# Fitting a helical minibinder to a DUF2141 protein

The binding site on the DUF2141 domain-containing protein from Euryhalocaulis posed a problem of mixed chemistry. Its strands presented leucines and methionines beside small polar serines, while its loops placed tryptophan and proline rings among charged side chains. A binder had to cover the nonpolar surface without leaving polar groups cut off from water and short of partners.

Target sequence: MKKTIAIAAALSALAAPAFAGDIALTINGVQPEGGKVLVSLQTEEQFMTREYAASDMLDGAQAGTLTTTLKDVPAGEYALSILHDANGDWKMDLSEQYLPQEGWAMSGEVKMNRPPQFSDARFTVQEGAQAVSLDMSYPE

Starting binder, 64 residues: SDDDDDKLEFIEKILIGSIPVRIMKIFVARWRENGGDEEEVEEWEEKIKKLEEEVEEEVEEALA

Folding the sequences together gives this model.
């Protein structure tokens, strides 16, 4: 069981142009903390790594709803992750960020009783336009 | 200028690439609060620390 042999890493990087979609993303409940609202779209292989398939950075100064469109996303399974980086500090001092006060959102129906899993967050991108609406969560 | 564009692209890459570890910290903290298994929580906290160190090293290499 441990060693699965003959994984054919076929060159399937050739995208079929008819299989791309646009994601009209609506982010609700944004608090006016400043900084940036960061958006990351990841495949299963990318999930919880520093790699991503698409991204955006939105202004975090305004309360309410933010919208953006992730265009030309190859059809497939993805997870969306949203983080409100209120500091706007590109220099990571992780020791000063032990207070989990940053707002966040993920696609799907993730569970807070375990680490994030792709199967809980995943959704399907199909050709054409589709809408995704996420609600930010902030600590109390 | 090309230098300013490269720095902006680098900063954006680091910020976007930091999302997973920052979200993971939020989840693990809530898991601990909700009575998560202490051994499993501690394993994930160690993974988070390692990921944070990798991001910090990437920043240091890029700014060197």
């Amino acid at each position: 069981m441990k060693k699965t042999i003959a994984i054919a890493a076929a060159l399937s990087a050739l995208a079929a142009p008819a299989f791309a979609g646009d994601i009209a993303l609506t982010i609700n409940g944004v608090q006016p903390e400043g900084g940036k609202v960061l958006v990351s779209l990841q495949t299963e292989e990318q999930f919880m790594t520093r790699e991503y398939a698409a991204s955006d950075m939105l202004d975090g100064a305004q309360a309410g709803t933010l919208t953006t469109t992730l265009k030309d996303v190859p059809a497939g399974e993805y997870a969306l992750s949203i983080l409100h980086d209120a500091n706007g500090d590109w220099k990571m001092d992780l020791s000063e960020q032990y207070l989990p006060q940053e707002g966040w959102a993920m696609s799907g129906e993730v569970k807070m009783n375990r680490p994030p899993q792709f199967s809980d967050a995943r959704f399907t991108v199909q050709e054409g336009a589709q809408a995704v609406s996420l609600d930010m969560s902030y600590p109390e | 200028s090309d230098d300013d564009d490269d720095k902006l692209e680098f900063i954006e890459k680091i910020l976007i690439g930091s999302i997973p570890v920052r979200i993971m910290k939020i989840f693990v903290a809530r898991w601990r609060e909700n009575g998560g298994d202490e051994e499993e929580v501690e394993e994930w906290e160690e993974k988070i620390k390692k990921l944070e160190e990798e991001v910090e090293e990437e920043v240091e290499e890029a700014l060197a």

All structures and outcomes described here were computed, so they are plausible predictions that have not been checked by measurement.

In the starting design, the binder's first helix lay across the target's strands, reaching from target W90 to the loop around target M112. The second helix added scattered contacts. A script chose the replacements, and each trial was compared with the current lead, initially the starting design.

## The M112 loop and the central strands

Trial 1 made the binder replacements L8→E/W31→Y in the first helix. L8 had no lasting contact, whereas W31 lay against target N113, R114 and P115 and hydrogen-bonded to the N113 backbone. The pair yielded a binder predicted to grip about as firmly as the current lead, and was not kept. E8 made no lasting contact either, and Y31 touched only N113, without the hydrogen bond. The tryptophan's extra reach appeared dispensable.

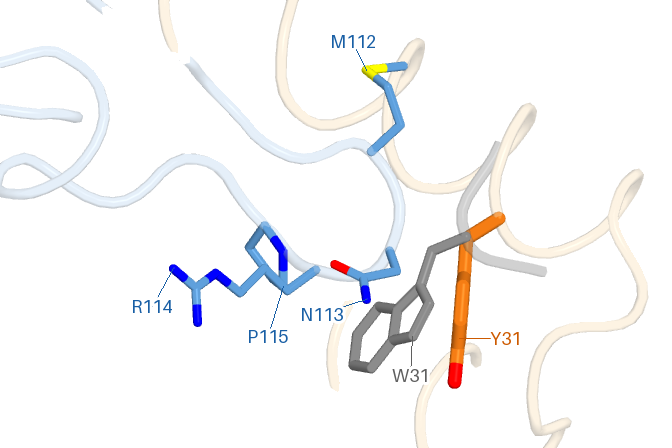
Binder W31→Y beside target M112, N113, R114 and P115, with the old side chain in gray, the new one in orange and target residues in blue. Throughout, dashed lines are the polar contacts of just the one model drawn; the description keeps to bonds found in a majority of the models.

Trial 2 tested F27→Y, one turn back along the helix, where the phenylalanine sat among target W104, V110, M112 and P116. In the model, this replacement seemed unfavorable to binding, and it was discarded. Y27 kept those neighbors except M112. The added hydroxyl may have been costly to strip of water in such nonpolar surroundings.

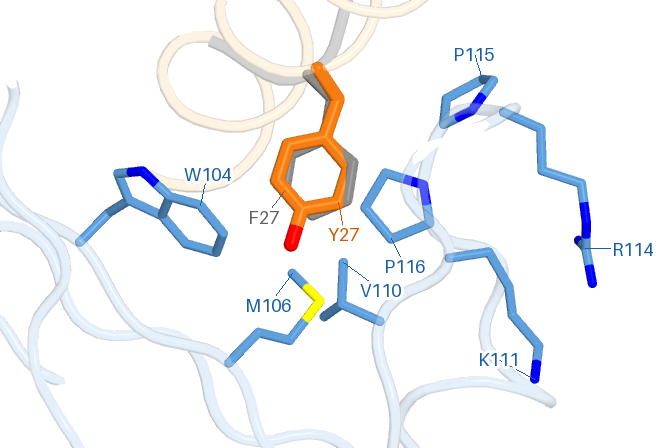
Binder F27→Y with target W104, M106, V110 and P116.

Trial 3 combined F27→Y/E58→K, altering the same ring and a second-helix glutamate that formed a salt bridge with target R50. The predicted effect was a looser hold, and neither replacement was kept. K58 put a positive charge near R50, probably exchanging attraction for repulsion. Y27 retained target M112 this time and also reached P115. Since tyrosine alone had already fared worse, the cost of the charge reversal remained uncertain.

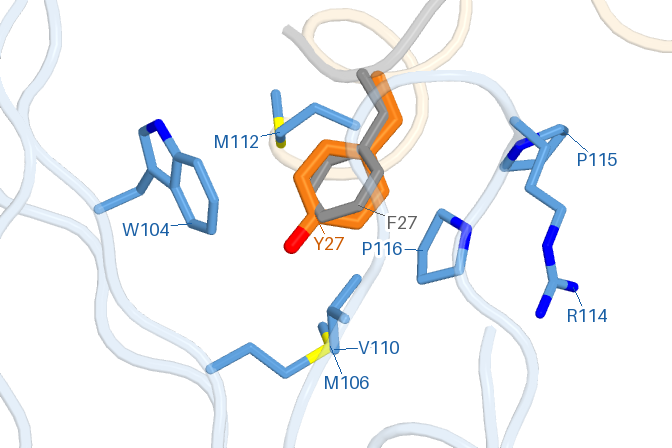
Binder F27→Y with target W104, V110, M112, P115 and P116.

Trial 4 introduced R30→N at a first-helix position resting against target M112. The likely effect was that modelled binding became neither stronger nor weaker, so the current lead stood. N30 still touched M112 and added a hydrogen bond to its backbone. Such a bond may gain little when it merely replaces one with water.

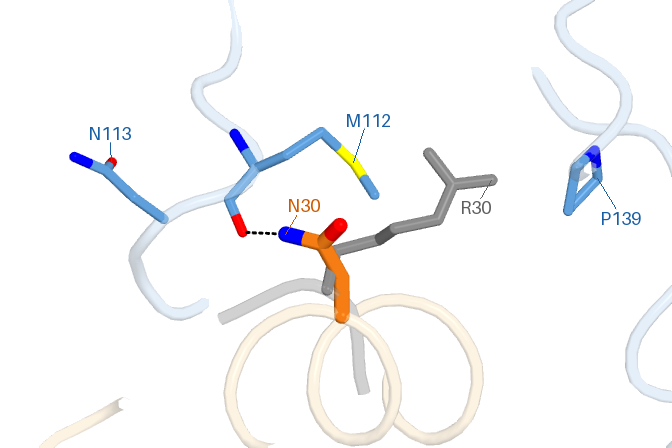
Binder R30→N with target M112, N113 and P139.

Trial 5 paired I11→L/W31→Y. Binder I11 touched target W90, while W31 met target N113, R114 and P115 at the other end of the helix. Carrying both replacements, the binder was essentially unchanged in predicted binding and was not adopted. L11 kept the W90 contact, and Y31 met N113 and R114 without the backbone hydrogen bond. Both positions apparently tolerated a related side chain.

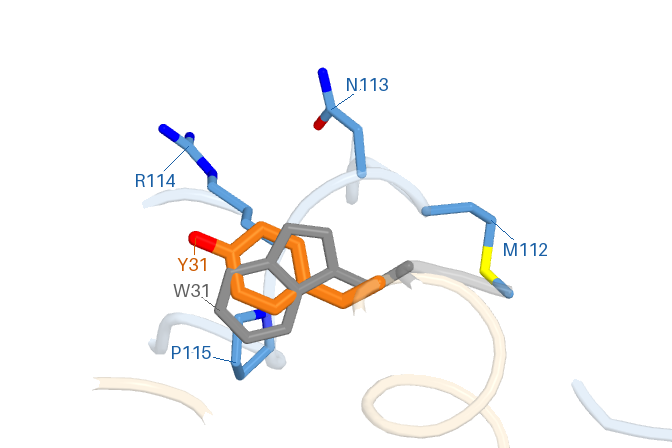
Binder W31→Y beside the target loop from M112 to P115.

Trial 6 placed I19→L in the middle of the first helix, over target strand residues L38, V39, S40, S81 and L83. The resulting binder was expected to grip about as firmly as the current lead, which stayed in place. L19 touched the same residues, while nearby binder P20 shifted from target M48 to Q42. Equal size and similar hydrophobicity probably let the two isomers fill the same role.

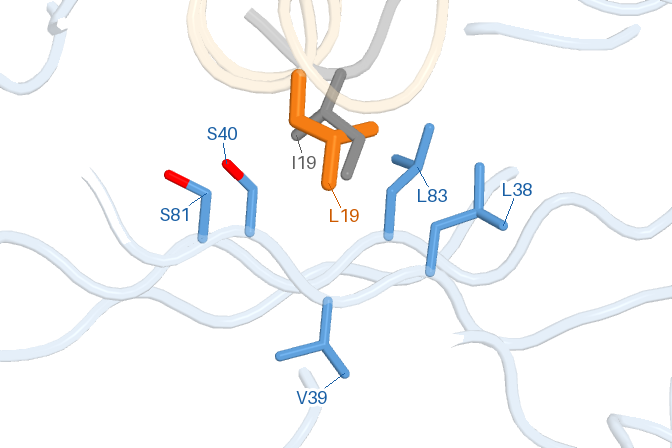
Binder I19→L with target L38, V39, S40, S81 and L83.

Trial 7 applied F27→Y/R30→S to two binder residues that both touched target M112. The combination appeared unfavorable to computed binding and was dropped. Y27 kept all the phenylalanine's partners, whereas the short S30 only grazed M112. The serine's share was not isolated, but the result fitted a penalty for the tyrosine hydroxyl even with the ring's contacts preserved.

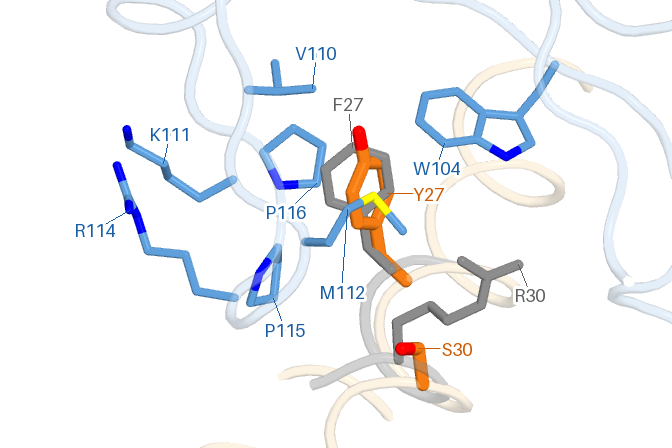
Binder F27→Y/R30→S with target W104, V110, M112 and P116.

Trial 8 made the replacement F27→E in the pocket lined by target W104, V110, M112 and P116. The modelled hold was looser, and phenylalanine stayed. E27 hydrogen-bonded to W104 and still touched P116, but lost V110 and M112. The new bond probably could not repay the loss of aromatic surface and the partial burial of a charge.

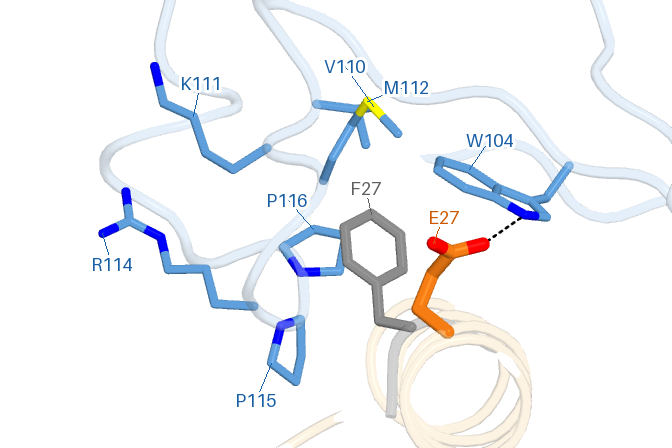
Binder F27→E with target W104, V110, M112 and P116.

Trial 9 tested W44→Y on the second helix, where the tryptophan leaned against target P115. Binding was predicted to remain about the same, and the current lead was retained. Y44 touched both target P115 and P116. Aromatic faces pair well with proline rings, and either side chain seemed able to supply one.

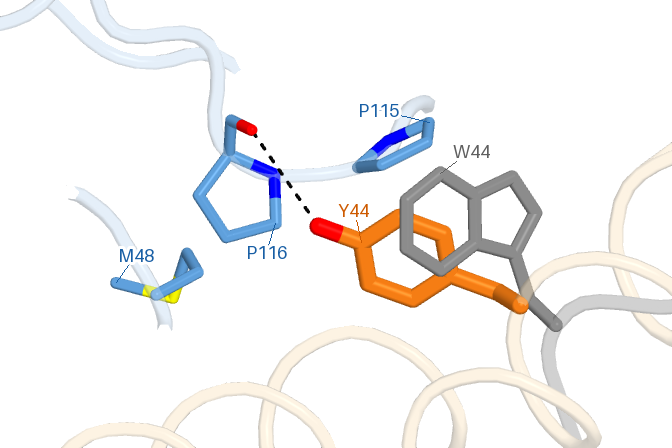
Binder W44→Y with target M48, P115 and P116.

## The loop from M48 to Y52

Trial 10 introduced K13→I at a first-helix position that only brushed target Y52. With this replacement, the binder was impaired in predicted binding and was set aside. I13 made equally marginal contact with Y52. Elsewhere, binder L15 gained target M57 and binder I19 lost target V39, but the contacts offered no clear explanation for the decline.

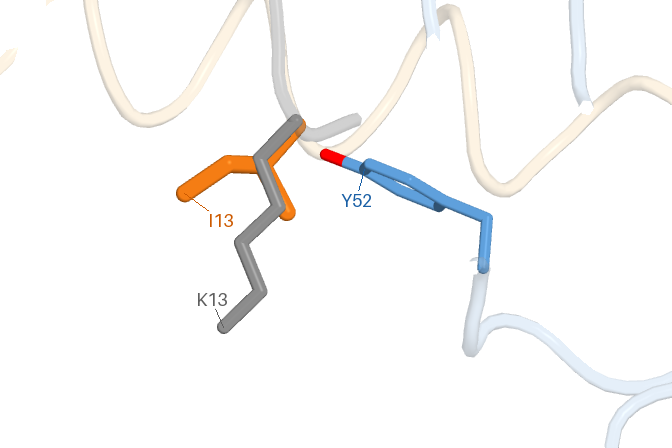
Binder K13→I with target Y52.

Trial 11 tested G17→S one turn farther on, where the glycine made only glancing contact with target T49, R50 and Y52. It yielded a binder predicted to grip more firmly, which became the current lead. S17 lay against R50 and hydrogen-bonded to it. Binder M24 also reached target P115 and P116, and the hydrogen bond from binder W31 moved from the backbone of target N113 to that of M112. The small hydroxyl side chain probably suited the space beside the arginine, and replacing a flexible glycine may also have steadied the helix.

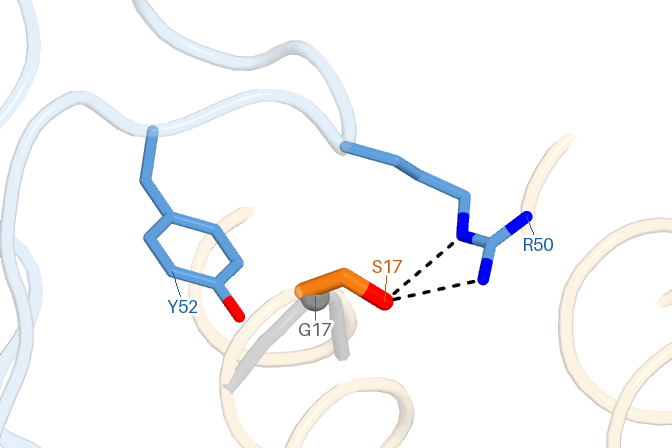
Binder G17→S with target R50 and Y52.

Trial 12 added P20→S to the design carrying S17, replacing a proline that rested against target M48. This seemed unfavorable to modelled binding and was not carried forward. S20 kept M48, touched target T49, and hydrogen-bonded to target Q42 and the T49 backbone. Farther along, binder M24 lost its proline contacts and binder W31 its bond to target M112. The proline's nonpolar ring, or its influence on helix shape, may have been worth more than the added hydrogen bonds.

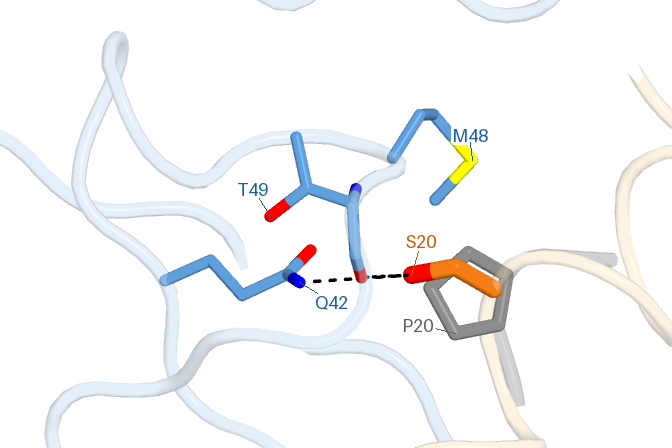
Binder P20→S with target Q42, M48 and T49.

## The surfaces around W90 and W104

Trial 13 tested I11→L alone, at the binder's contact with target W90. The predicted hold was neither tighter nor looser, and isoleucine stayed. L11 again touched W90, which suggested that either branched hydrophobic side chain could serve beside this ring.

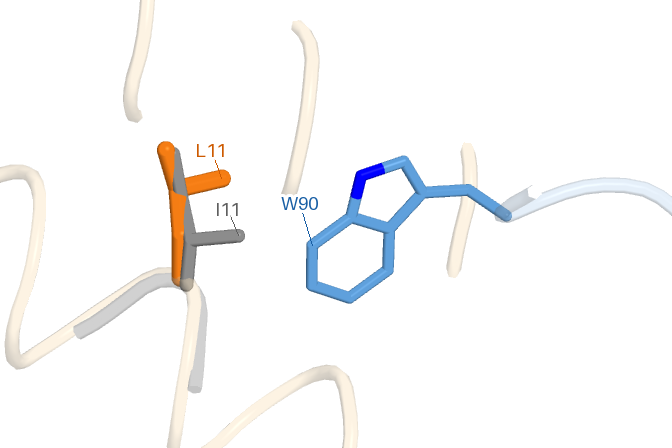
Binder I11→L with target W90.

Trial 14 made the replacement I26→M where the first helix met target W104. The expected effect on binding was negligible, so the current lead was kept. M26 preserved the W104 contact. Flexible methionine apparently offered the indole ring much the same nonpolar surface as isoleucine.

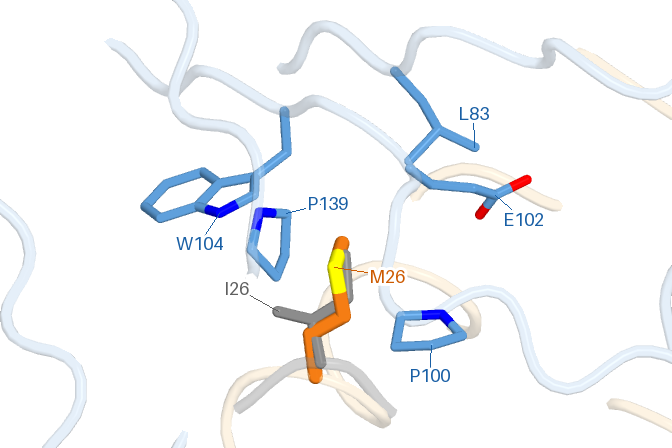
Binder I26→M with target L83, P100, E102 and W104.

Trial 15 combined E12→N/L15→G in the first helix. Binder E12 touched target M57, and binder L15 lay against target W90 and M92. Carrying the pair, the binder was severely impaired in predicted binding and was rejected. N12 still met M57, but G15 scarcely reached target L38 and W90. Removing the leucine plausibly left a hydrophobic gap and made the helix less stable, although neither replacement was tested alone.

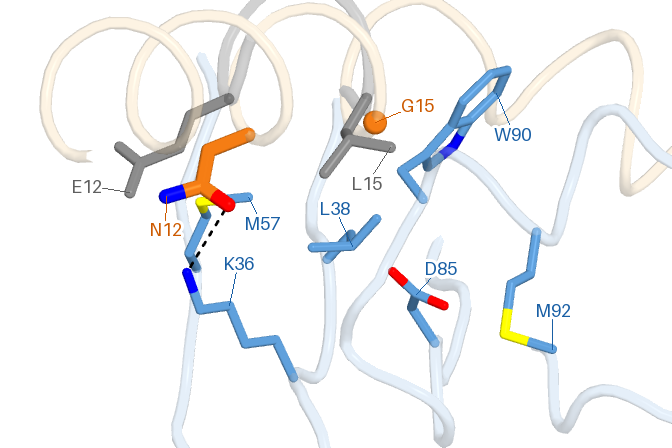
Binder E12→N/L15→G with target L38, M57, W90 and M92.

Trial 16 introduced R22→H/W44→Y. On the first helix, R22 formed salt bridges with target D85 and E102 and touched target L83, L94 and L99. On the second, W44 met target P115. The pair yielded a binder computed to grip more firmly, and both replacements joined S17 in the current lead.

H22 gave up the salt bridges but stayed against L83 and hydrogen-bonded to E102, while Y44 covered target P115 and P116. Binder W31 also gained hydrogen bonds to the backbone of target M112 and N113. A compact, largely neutral histidine may have been cheaper to bury than arginine. W44→Y alone had made little difference in trial 9, which pointed toward the histidine, but that trial used an earlier lead and a joint effect remained possible.

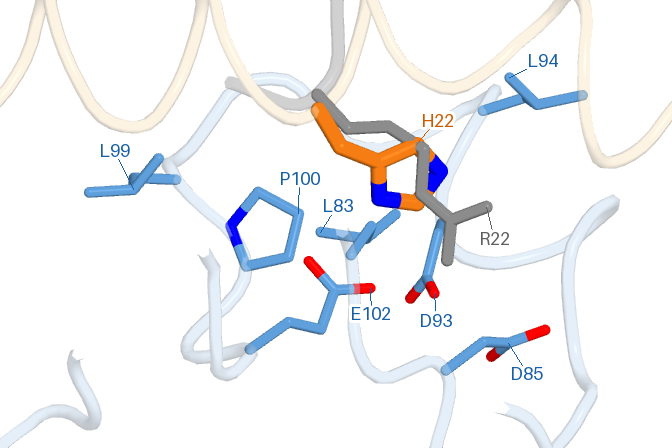
Binder R22→H with target L83, D85, L94, L99 and E102.

## The region near R50 and L94

Trial 17 tested V55→A, shortening a second-helix side chain that lay against target R50. The replacement appeared unfavorable to predicted binding, so valine stayed. A55 only skimmed target R50 and L94, although binder S18 gained a hydrogen bond to R50. The valine's bulk probably gave the arginine side chain support that a methyl group could not.

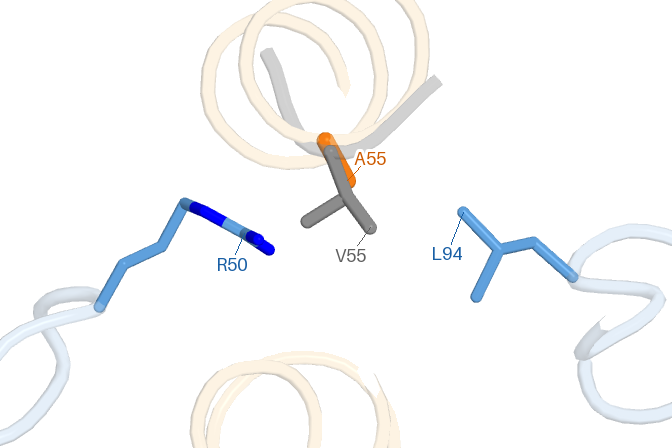
Binder V55→A with target R50 and L94.

Trial 18 made the replacement V21→I at a first-helix position with no persistent target contact. The predicted hold was tighter, and this design became the current lead. I21 had no persistent contact either, so direct interactions did not explain the gain. Elsewhere, binder H22 formed a hydrogen bond to the backbone of target W90, and binder V55 and E56 came against that tryptophan. The larger side chain may have acted indirectly by adjusting how the helices sat on the target.

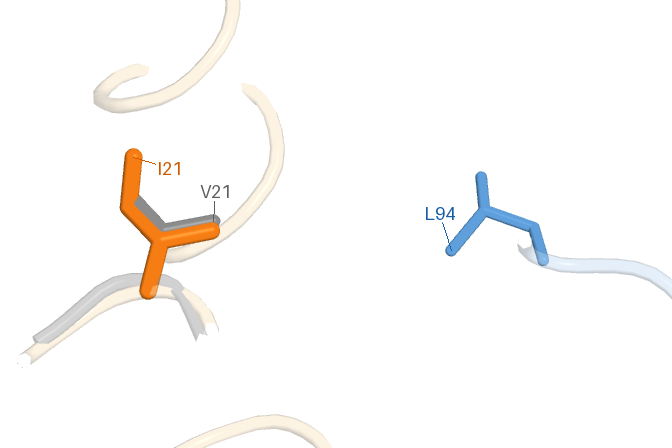
Binder V21→I with target L94.

## The whole interface

The best design overall carried G17→S/V21→I/R22→H/W44→Y. It was predicted to bind far better than the starting design, and its interface was modelled with confidence.

Final binder sequence: SDDDDDKLEFIEKILISSIPIHIMKIFVARWRENGGDEEEVEEYEEKIKKLEEEVEEEVEEALA

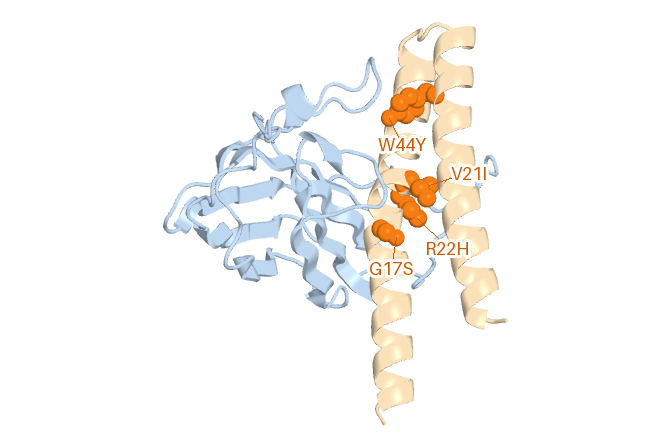
The final complex, with the target in pale blue, the binder in pale orange and the side chains that differ from the start as orange spheres.

The predictions favored a largely hydrophobic face on the binder's first helix: L15 against target W90, I16 and I19 over the strands, P20 against target M48, I23 and I26 beside target W104, and F27 in the pocket next to target V110. Similar side chains were tolerated at binder positions 11, 19 and 26, and either tryptophan or tyrosine served at 31 and 44. Isoleucine was preferred to valine at 21, apparently indirectly, and valine to alanine at 55.

The favored polar contacts were a small serine at binder position 17 for target R50 and, in company with binder Y44, a histidine at 22 for target E102. The best design also kept the salt bridge from binder E58 to target R50. The predictions argued against a hydroxyl or negative charge at binder position 27, serine at 20, isoleucine at 13 and, most strongly, E12→N/L15→G. They did not favor trading the nonpolar rings at 20 and 27 for extra hydrogen bonds.